# A nanobody against a TfoX/Sxy regulator

The starting design is a nanobody (VHH) whose three binding loops, CDR1 to CDR3, rest against helices of a TfoX/Sxy family transcriptional regulator of competence genes from Pseudomonadota.

Target: MSLDTARARALEIAIQLGSLGTITVSRFFGGAALLADGVQFAFVIKGSLYLRVNEESRPAFEALGAAPFSYAGRSKSVTVASYYEAPAEIVDDADELRNWAARSRQAALAALTRKPRPKRQRWG

Starting design: QLQLVESGGGLVQAGGSMRLSCAASRNIRFLVMGWHRQAPGKQRELVAKIFGTRPDYADSVKGRFTISRDNTKNTVYLQMNSLKVEDTAVYYCAARRPFMTEEYWGQGTQVTVSS

This is the structural model for those sequences.
Amino acid sequence: MSLDTARARALEIAIQLGSLGTITVSRFFGGAALLADGVQFAFVIKGSLYLRVNEESRPAFEALGAAPFSYAGRSKSVTVASYYEAPAEIVDDADELRNWAARSRQAALAALTRKPRPKRQRWG
Amino acid sequence: QLQLVESGGGLVQAGGSMRLSCAASRNIRFLVMGWHRQAPGKQRELVAKIFGTRPDYADSVKGRFTISRDNTKNTVYLQMNSLKVEDTAVYYCAARRPFMTEEYWGQGTQVTVSS
């Protein structure tokens, strides 16, 4: 079953991400979500990991050629601009996975509070 | 640890060209790679940076300098054309992870542009 496969993959990833806090896995939209201390920052659908982004982090994913999650709606595709596919090379490298997932957790937390964009952005 | 080694500097006439290389000891695909320079008596300044396929340049070098990377060789390049005397500086390679402040630096290579 694809849901069992998505859950298994998410649990495997969660083991690698214990340094970010208490990582839990739950059902999500035809796949499995990953939550850090109860805040969703990622999900797995059809074997791909999607990581939460915001205005500050999205350009880095785009610079790597990553695409946002999308699915077929009733009459047209729907794009979920807040989640981008992590390149396989990131997912397969434990240090990179932890680094990018930590940023996604920060983006997910920022979305809860709607904070003003900092003037000190390093990427301009 | 990440080690960066610059090469390709030297003496060149104004209007000339020079290519700098920066060899990294590890995979650079997911790093922001950059070139900085420091002229005598001045602060170190960013010249160019690249992440993924997206370069960015200081205004003073736009149209004259090109940053590029070869991920299979873990190497970043700075092609410098139409060189001016004010481009004279020590050029440093730098690397960092996106969203992080810690930077790794090479020891620098001297570029001297003579009139």

Numbering is sequential along each chain and follows no antibody scheme. Binder F30, F51 and F99 cover a largely nonpolar patch around target A60, L64, I90 and W100. Binder T53 forms a backbone hydrogen bond with target A63, and binder R97 a salt bridge with target E96.

All structures and outcomes here come from computation, not experiment. Each variant is made from the running best, initially the starting design, and compared with it.

## The nonpolar patch and its borders

Binder F51 in CDR2 touches target A60, A63, L64, W100 and W123; binder F99 in CDR3 touches target S57, A60, W100 and R103. Does F51L with F99D raise, lower or preserve binding?

Result: It lowers predicted binding sharply. No reliable pose emerges. Removing two rings and putting a charge by the nonpolar patch probably undermines packing, though the mutations' effects cannot be separated.

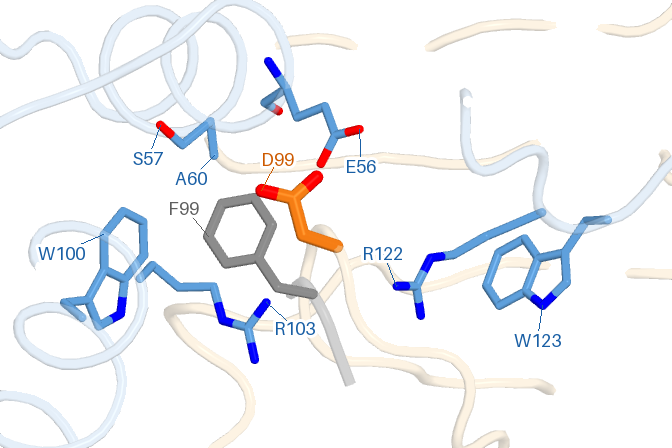
F99D near target A60, W100 and R103, with the old side chain gray, the new one orange and target residues blue. These views use one predicted model apiece and draw its polar contacts as dashes; the text goes by what most predictions agree on, which may be fewer bonds.

Binder M100 in CDR3 only grazes target N99. Is it true that M100L would impair recognition?

Result: Not true; predicted recognition stays steady. Leucine also just brushes target N99, so the running best is unchanged.

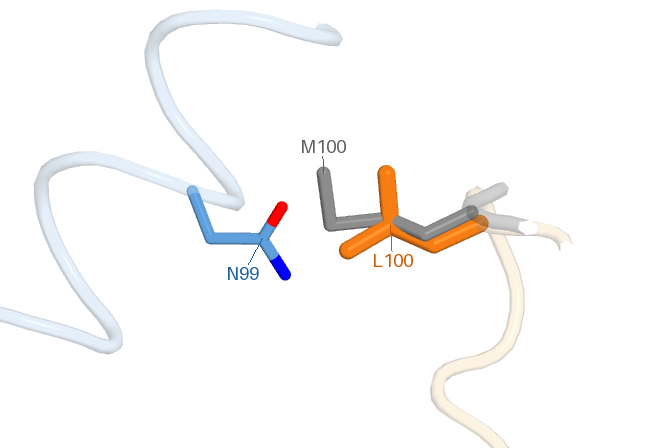
M100L beside target N99.

Binder F30 in CDR1 lies against target L64, E89, I90 and E96. If built, would the F30Y variant beat the running best?

Result: Probably not; it is predicted to fall short. Tyrosine gains a hydrogen bond to target E89 but loses contact with E96. The larger, more polar side chain may fit less well.

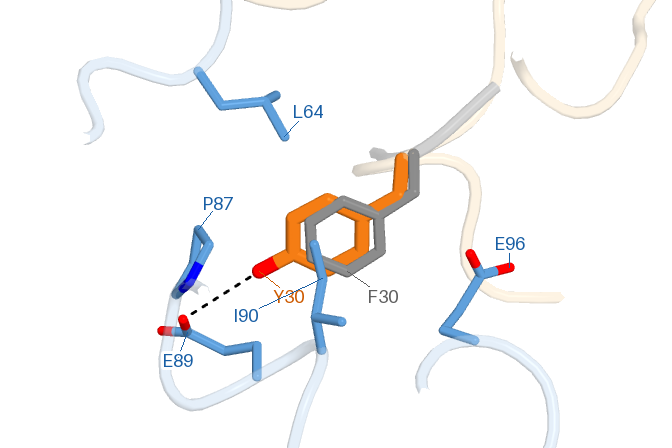
F30Y among target L64, E89, I90 and E96.

M100Y puts a ring where methionine skims target N99. Does this variant lose or gain affinity?

Result: Neither gain nor loss is predicted. Tyrosine hardly reaches target N99 either, so its extra bulk seems to go unused.

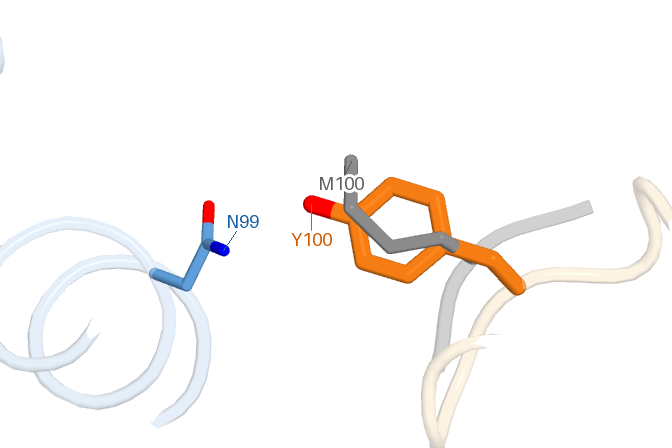
M100Y beside target N99.

Binder R29 in CDR1 rests on target E89, while binder T101 in CDR3 has no lasting contact. Do R29H and T101E make a better or a worse binder?

Result: A worse binder, as modelled. Histidine only grazes target L64 and E89, although binder K49 and A94 gain contacts with target W123. Both mutations make the binder more negative, which may suit this acidic region poorly.

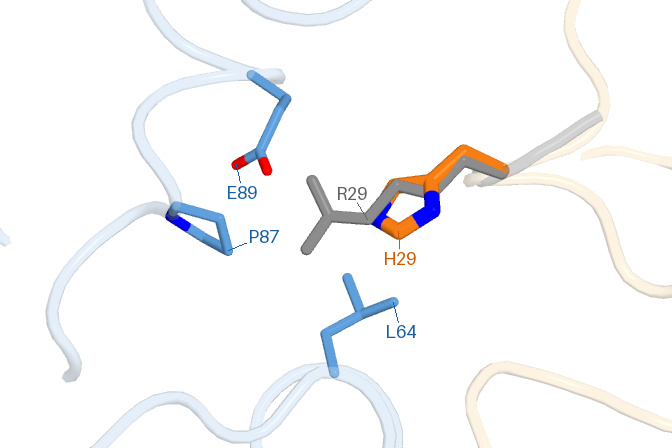
R29H near target L64 and E89.

Binder F51 spans target A60, A63, L64, W100 and W123. True or false: F51H strengthens binding?

Result: False; predicted binding gets far weaker. The binder cannot be placed with confidence. This single mutation suggests that a smaller, polar ring is a poor match for these nonpolar neighbours.

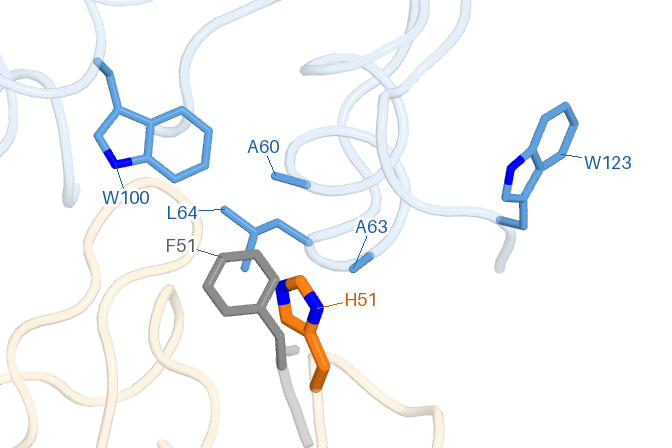
F51H with target A60, A63, L64 and W100.

Binder R54 in CDR2 touches target A63, and binder F99 covers target S57, A60, W100 and R103. Does R54M with F99Y raise, lower or preserve binding?

Result: It lowers predicted binding. Methionine keeps the contact with target A63. Tyrosine hydrogen-bonds to the backbone of target E56 and reaches R122 and W123, but leaves A60 and W100. Binder P98 loses target W100 too. The hydroxyl may draw CDR3 off the patch, though neither mutation is isolated.

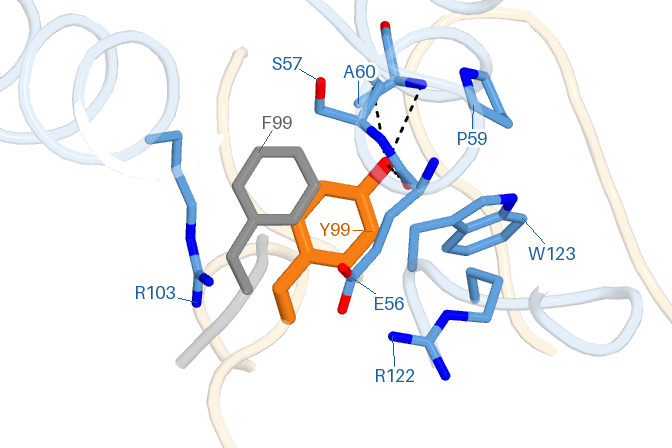
F99Y near target E56, S57, A60 and R103.

F30L puts a smaller, branched side chain where the ring meets target L64, E89, I90 and E96. Is it true that this would impair recognition?

Result: Not true; recognition is predicted to improve, and F30L is carried forward in the running best. Leucine touches the same residues, so the contacts alone do not explain the gain. It may simply fit more comfortably.

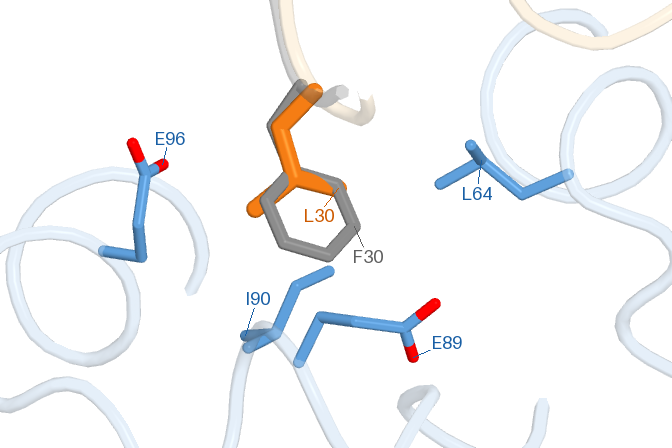
F30L among target L64, E89, I90 and E96.

## CDR2 and the rim of the interface

Binder T53 in CDR2 hydrogen-bonds to the backbone of target A63, and binder R96 in CDR3 brushes target G124. Would a variant with T53M and R96T beat the running best?

Result: Probably not; they are predicted to be even. Methionine loses one hydrogen bond but keeps the one between backbones, which needs no particular side chain. Binder T96 has no stable contact, at little apparent cost.

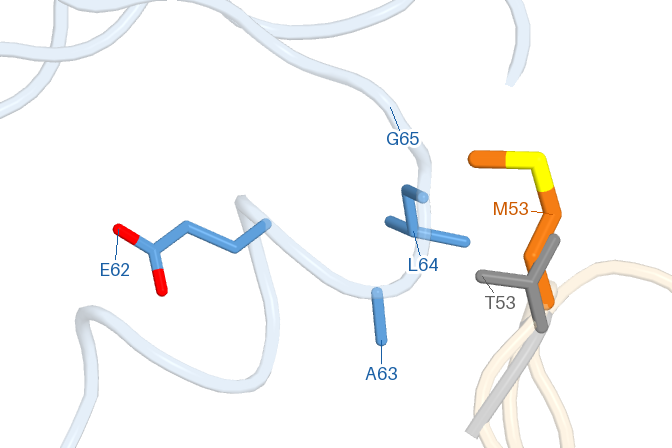
T53M near target E62, A63 and L64.

Binder R29 now forms a salt bridge with target E89, while binder R54 touches target A63 and hydrogen-bonds to the P59 backbone. With R29Y and R54S, is affinity lost or gained?

Result: Neither, by prediction. Tyrosine lies against target L64 and E89, while serine scarcely reaches A63. The new packing may offset the lost polar contacts.

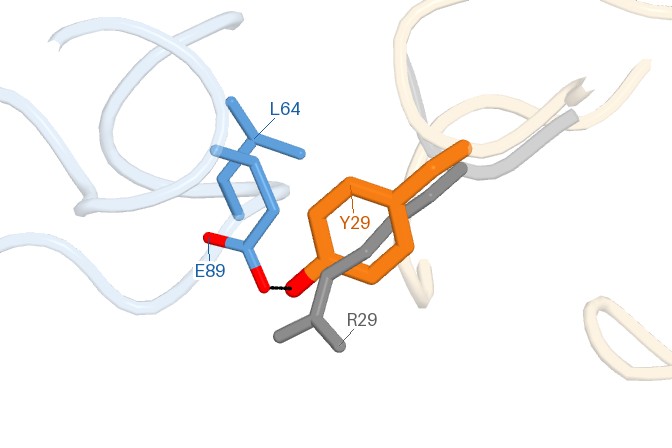
R29Y beside target L64 and E89.

R54K keeps the positive charge where arginine meets target P59 and A63. Does it make a better or a worse binder?

Result: Neither; modelled binding stays comparable. Lysine rests on target A63 without the hydrogen bond to P59, suggesting that this bond contributes little.

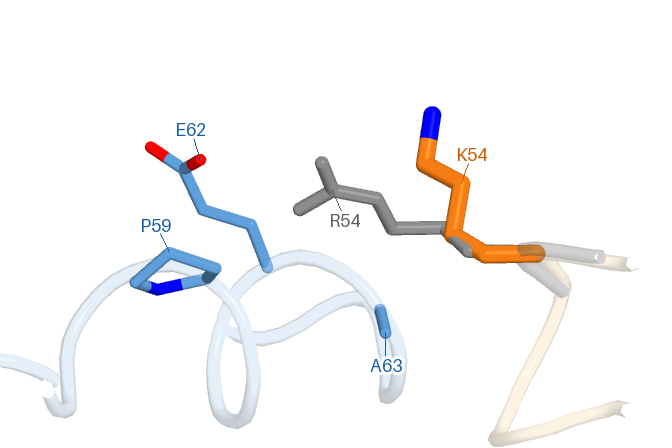
R54K near target P59, E62 and A63.

Binder R96 makes only glancing contact with target G124. True or false: R96H strengthens binding?

Result: False; predicted binding is essentially unchanged. Histidine has no persistent contact, and there was probably little to lose.

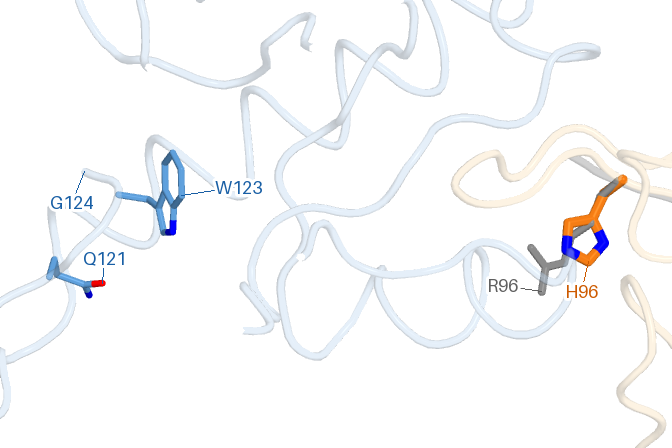
R96H near target W123 and G124.

## The central rings and neighbouring loops

With L30 in place, binder F51 contacts target A60, A63, L64 and W100. Does F51H raise, lower or preserve binding in this setting?

Result: It lowers predicted binding. Histidine keeps target A60 and A63 but loses L64 and W100. Binder P98 gains a backbone hydrogen bond to target N99, while binder R29 loses its salt bridge and T53 one hydrogen bond. Phenylalanine again seems better suited to spanning the patch.

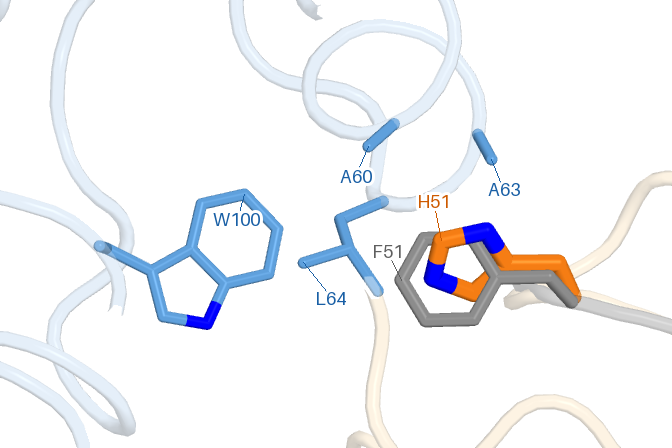
F51H with target A60, A63, L64 and W100.

Binder G34 in CDR1 has no lasting contact, whereas binder F99 sits against target S57, A60, W100 and R103. Is it true that G34I with F99E would impair recognition?

Result: True; predicted recognition is severely impaired. The pose shifts, and glutamate keeps only target R103, forming a salt bridge that apparently cannot replace the ring's packing. Isoleucine makes no stable target contact, but its bulk could disturb the binder itself.

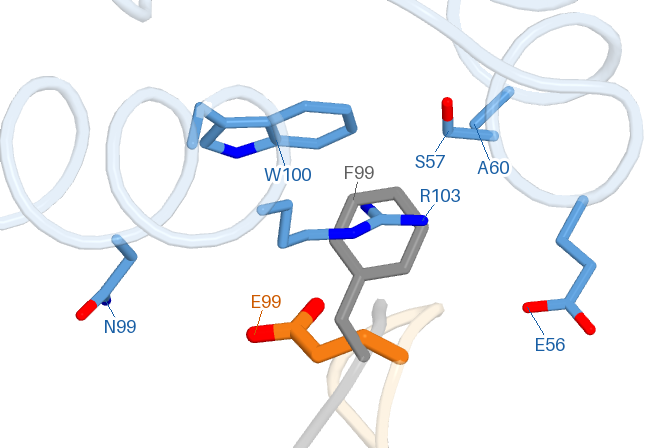
F99E near target A60, W100 and R103.

Binder L30 touches target L64, E89, I90 and E96, and binder T53 bonds to the target A63 backbone. Would a variant with L30F and T53G beat the running best?

Result: Probably not; it is expected to fall short. Phenylalanine meets the same neighbours, and glycine keeps only the bond between backbones. Undoing F30L is a likely cause, though glycine's flexibility may contribute.

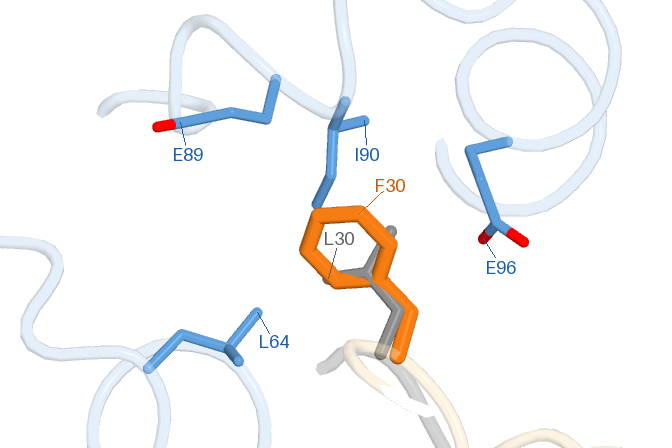
L30F among target L64, E89, I90 and E96.

T53V swaps a hydroxyl for a methyl in the residue bonded to target A63. Does the variant lose or gain affinity?

Result: Neither; computed affinity holds level. Valine keeps the bond between backbones and rests against target A63, so the hydroxyl appears dispensable.

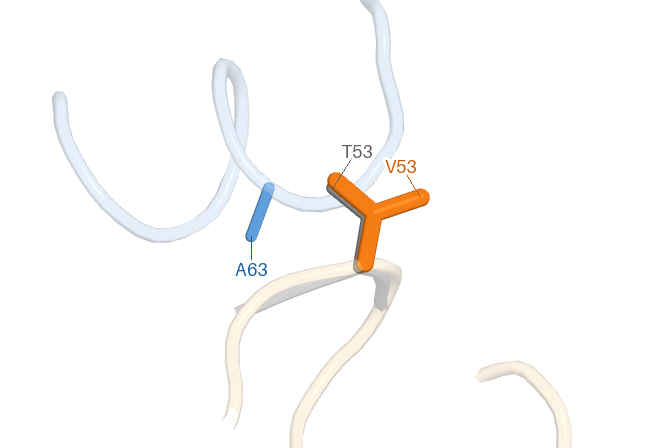
T53V beside target A63.

## CDR3 along the target helix

Binder M100 skims target N99, and binder T101 has no stable contact. Do M100L and T101P together make a better or a worse binder?

Result: A better binder, by prediction, and both mutations join the running best. Leucine now packs against target N99, and binder R97 adds a salt bridge to target D95. Since M100L alone was neutral in the starting design, proline may be shaping the loop favorably, but T101P is not tested alone.

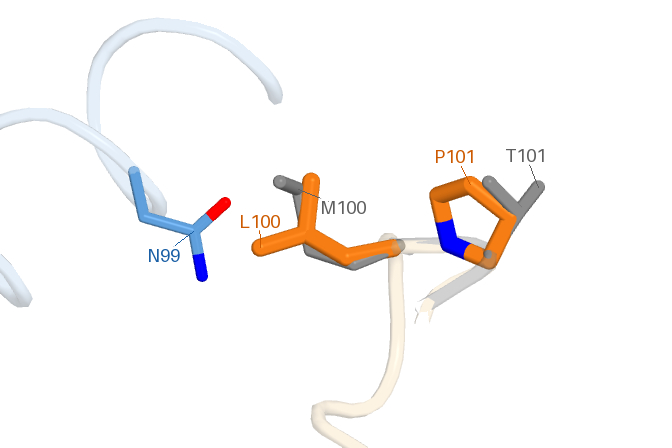
M100L and T101P with target N99.

Binder F99 covers target S57, A60, W100 and R103, and binder L100 rests on target N99. True or false: F99L with L100S strengthens binding?

Result: False; predicted binding gets much weaker. Binder L99 touches target E56, S57 and R103, with a backbone hydrogen bond to the last, but misses A60 and W100. Serine merely brushes target R103. Binder F51 loses target W100, and binder R29 and R54 lose their salt bridges to target E89 and E62. Shrinking both side chains seems to unsettle all three loops.

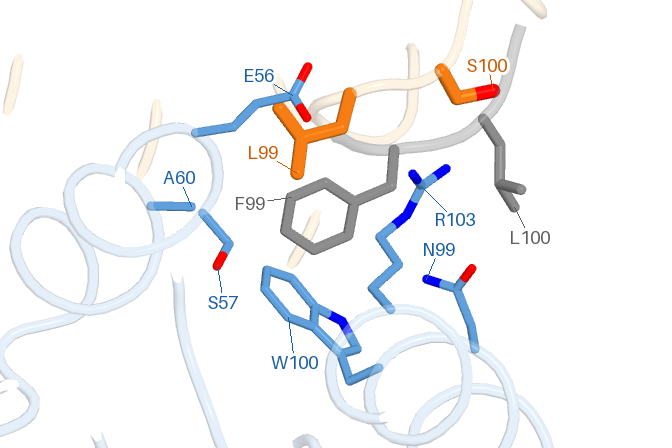
F99L and L100S near target A60, N99, W100 and R103.

Binder L30 contacts target L64, E89, I90 and E96, while binder R97 pairs with target D95 and E96. Does L30F with R97K raise, lower or preserve binding?

Result: It lowers predicted binding. Phenylalanine keeps the same neighbours, but lysine pairs only with target E96. Arginine's broader charged group may bridge two acids better, although reversing F30L could explain the loss by itself.

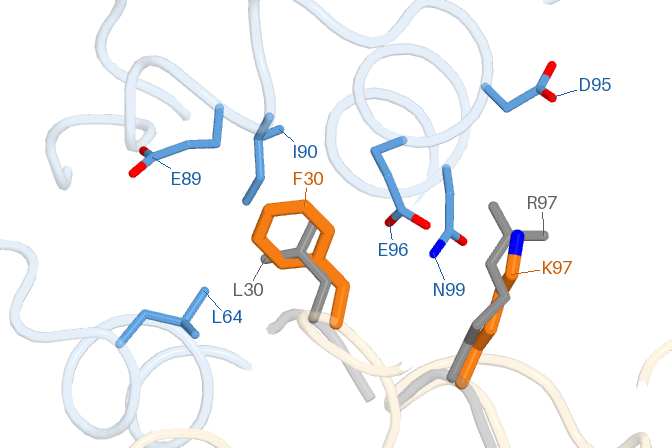
L30F and R97K near target L64, I90, D95 and E96.

## The whole interface

The best design overall carries F30L, M100L and T101P. It is predicted to bind far better than the start, with moderate confidence in the modelled interface.

Final design: QLQLVESGGGLVQAGGSMRLSCAASRNIRLLVMGWHRQAPGKQRELVAKIFGTRPDYADSVKGRFTISRDNTKNTVYLQMNSLKVEDTAVYYCAARRPFLPEEYWGQGTQVTVSS

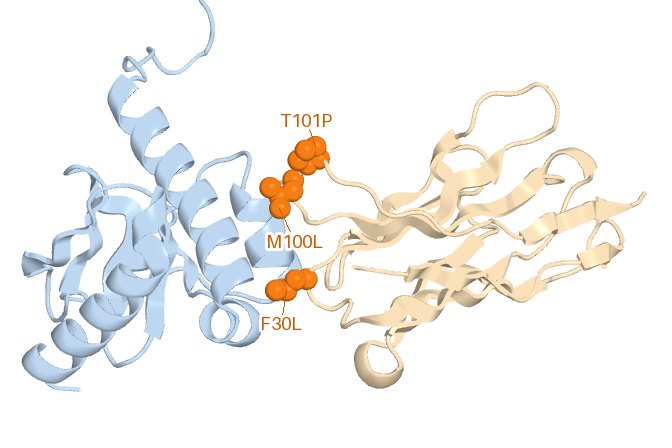
The final complex, with the target pale blue, the binder pale orange and side chains that differ from the start as orange spheres.

The predictions favor a nonpolar core: phenylalanines at binder positions 51 and 99 over target A60 and W100, and leucine at binder position 30 against target L64 and I90. The case for F99 is less direct, since it is only mutated alongside other residues. In CDR3 they favor L100 together with P101, with R97 reaching target D95 and E96.

The rim is more tolerant. Binder position 53 mainly supplies a backbone hydrogen bond, positions 54 and 96 accept several side chains, and position 29 takes arginine or, alongside R54S, tyrosine. The predictions argue against aromatic rings at binder position 30, against smaller or more polar residues at 51 and 99, and against giving up core packing for a single hydrogen bond or salt bridge.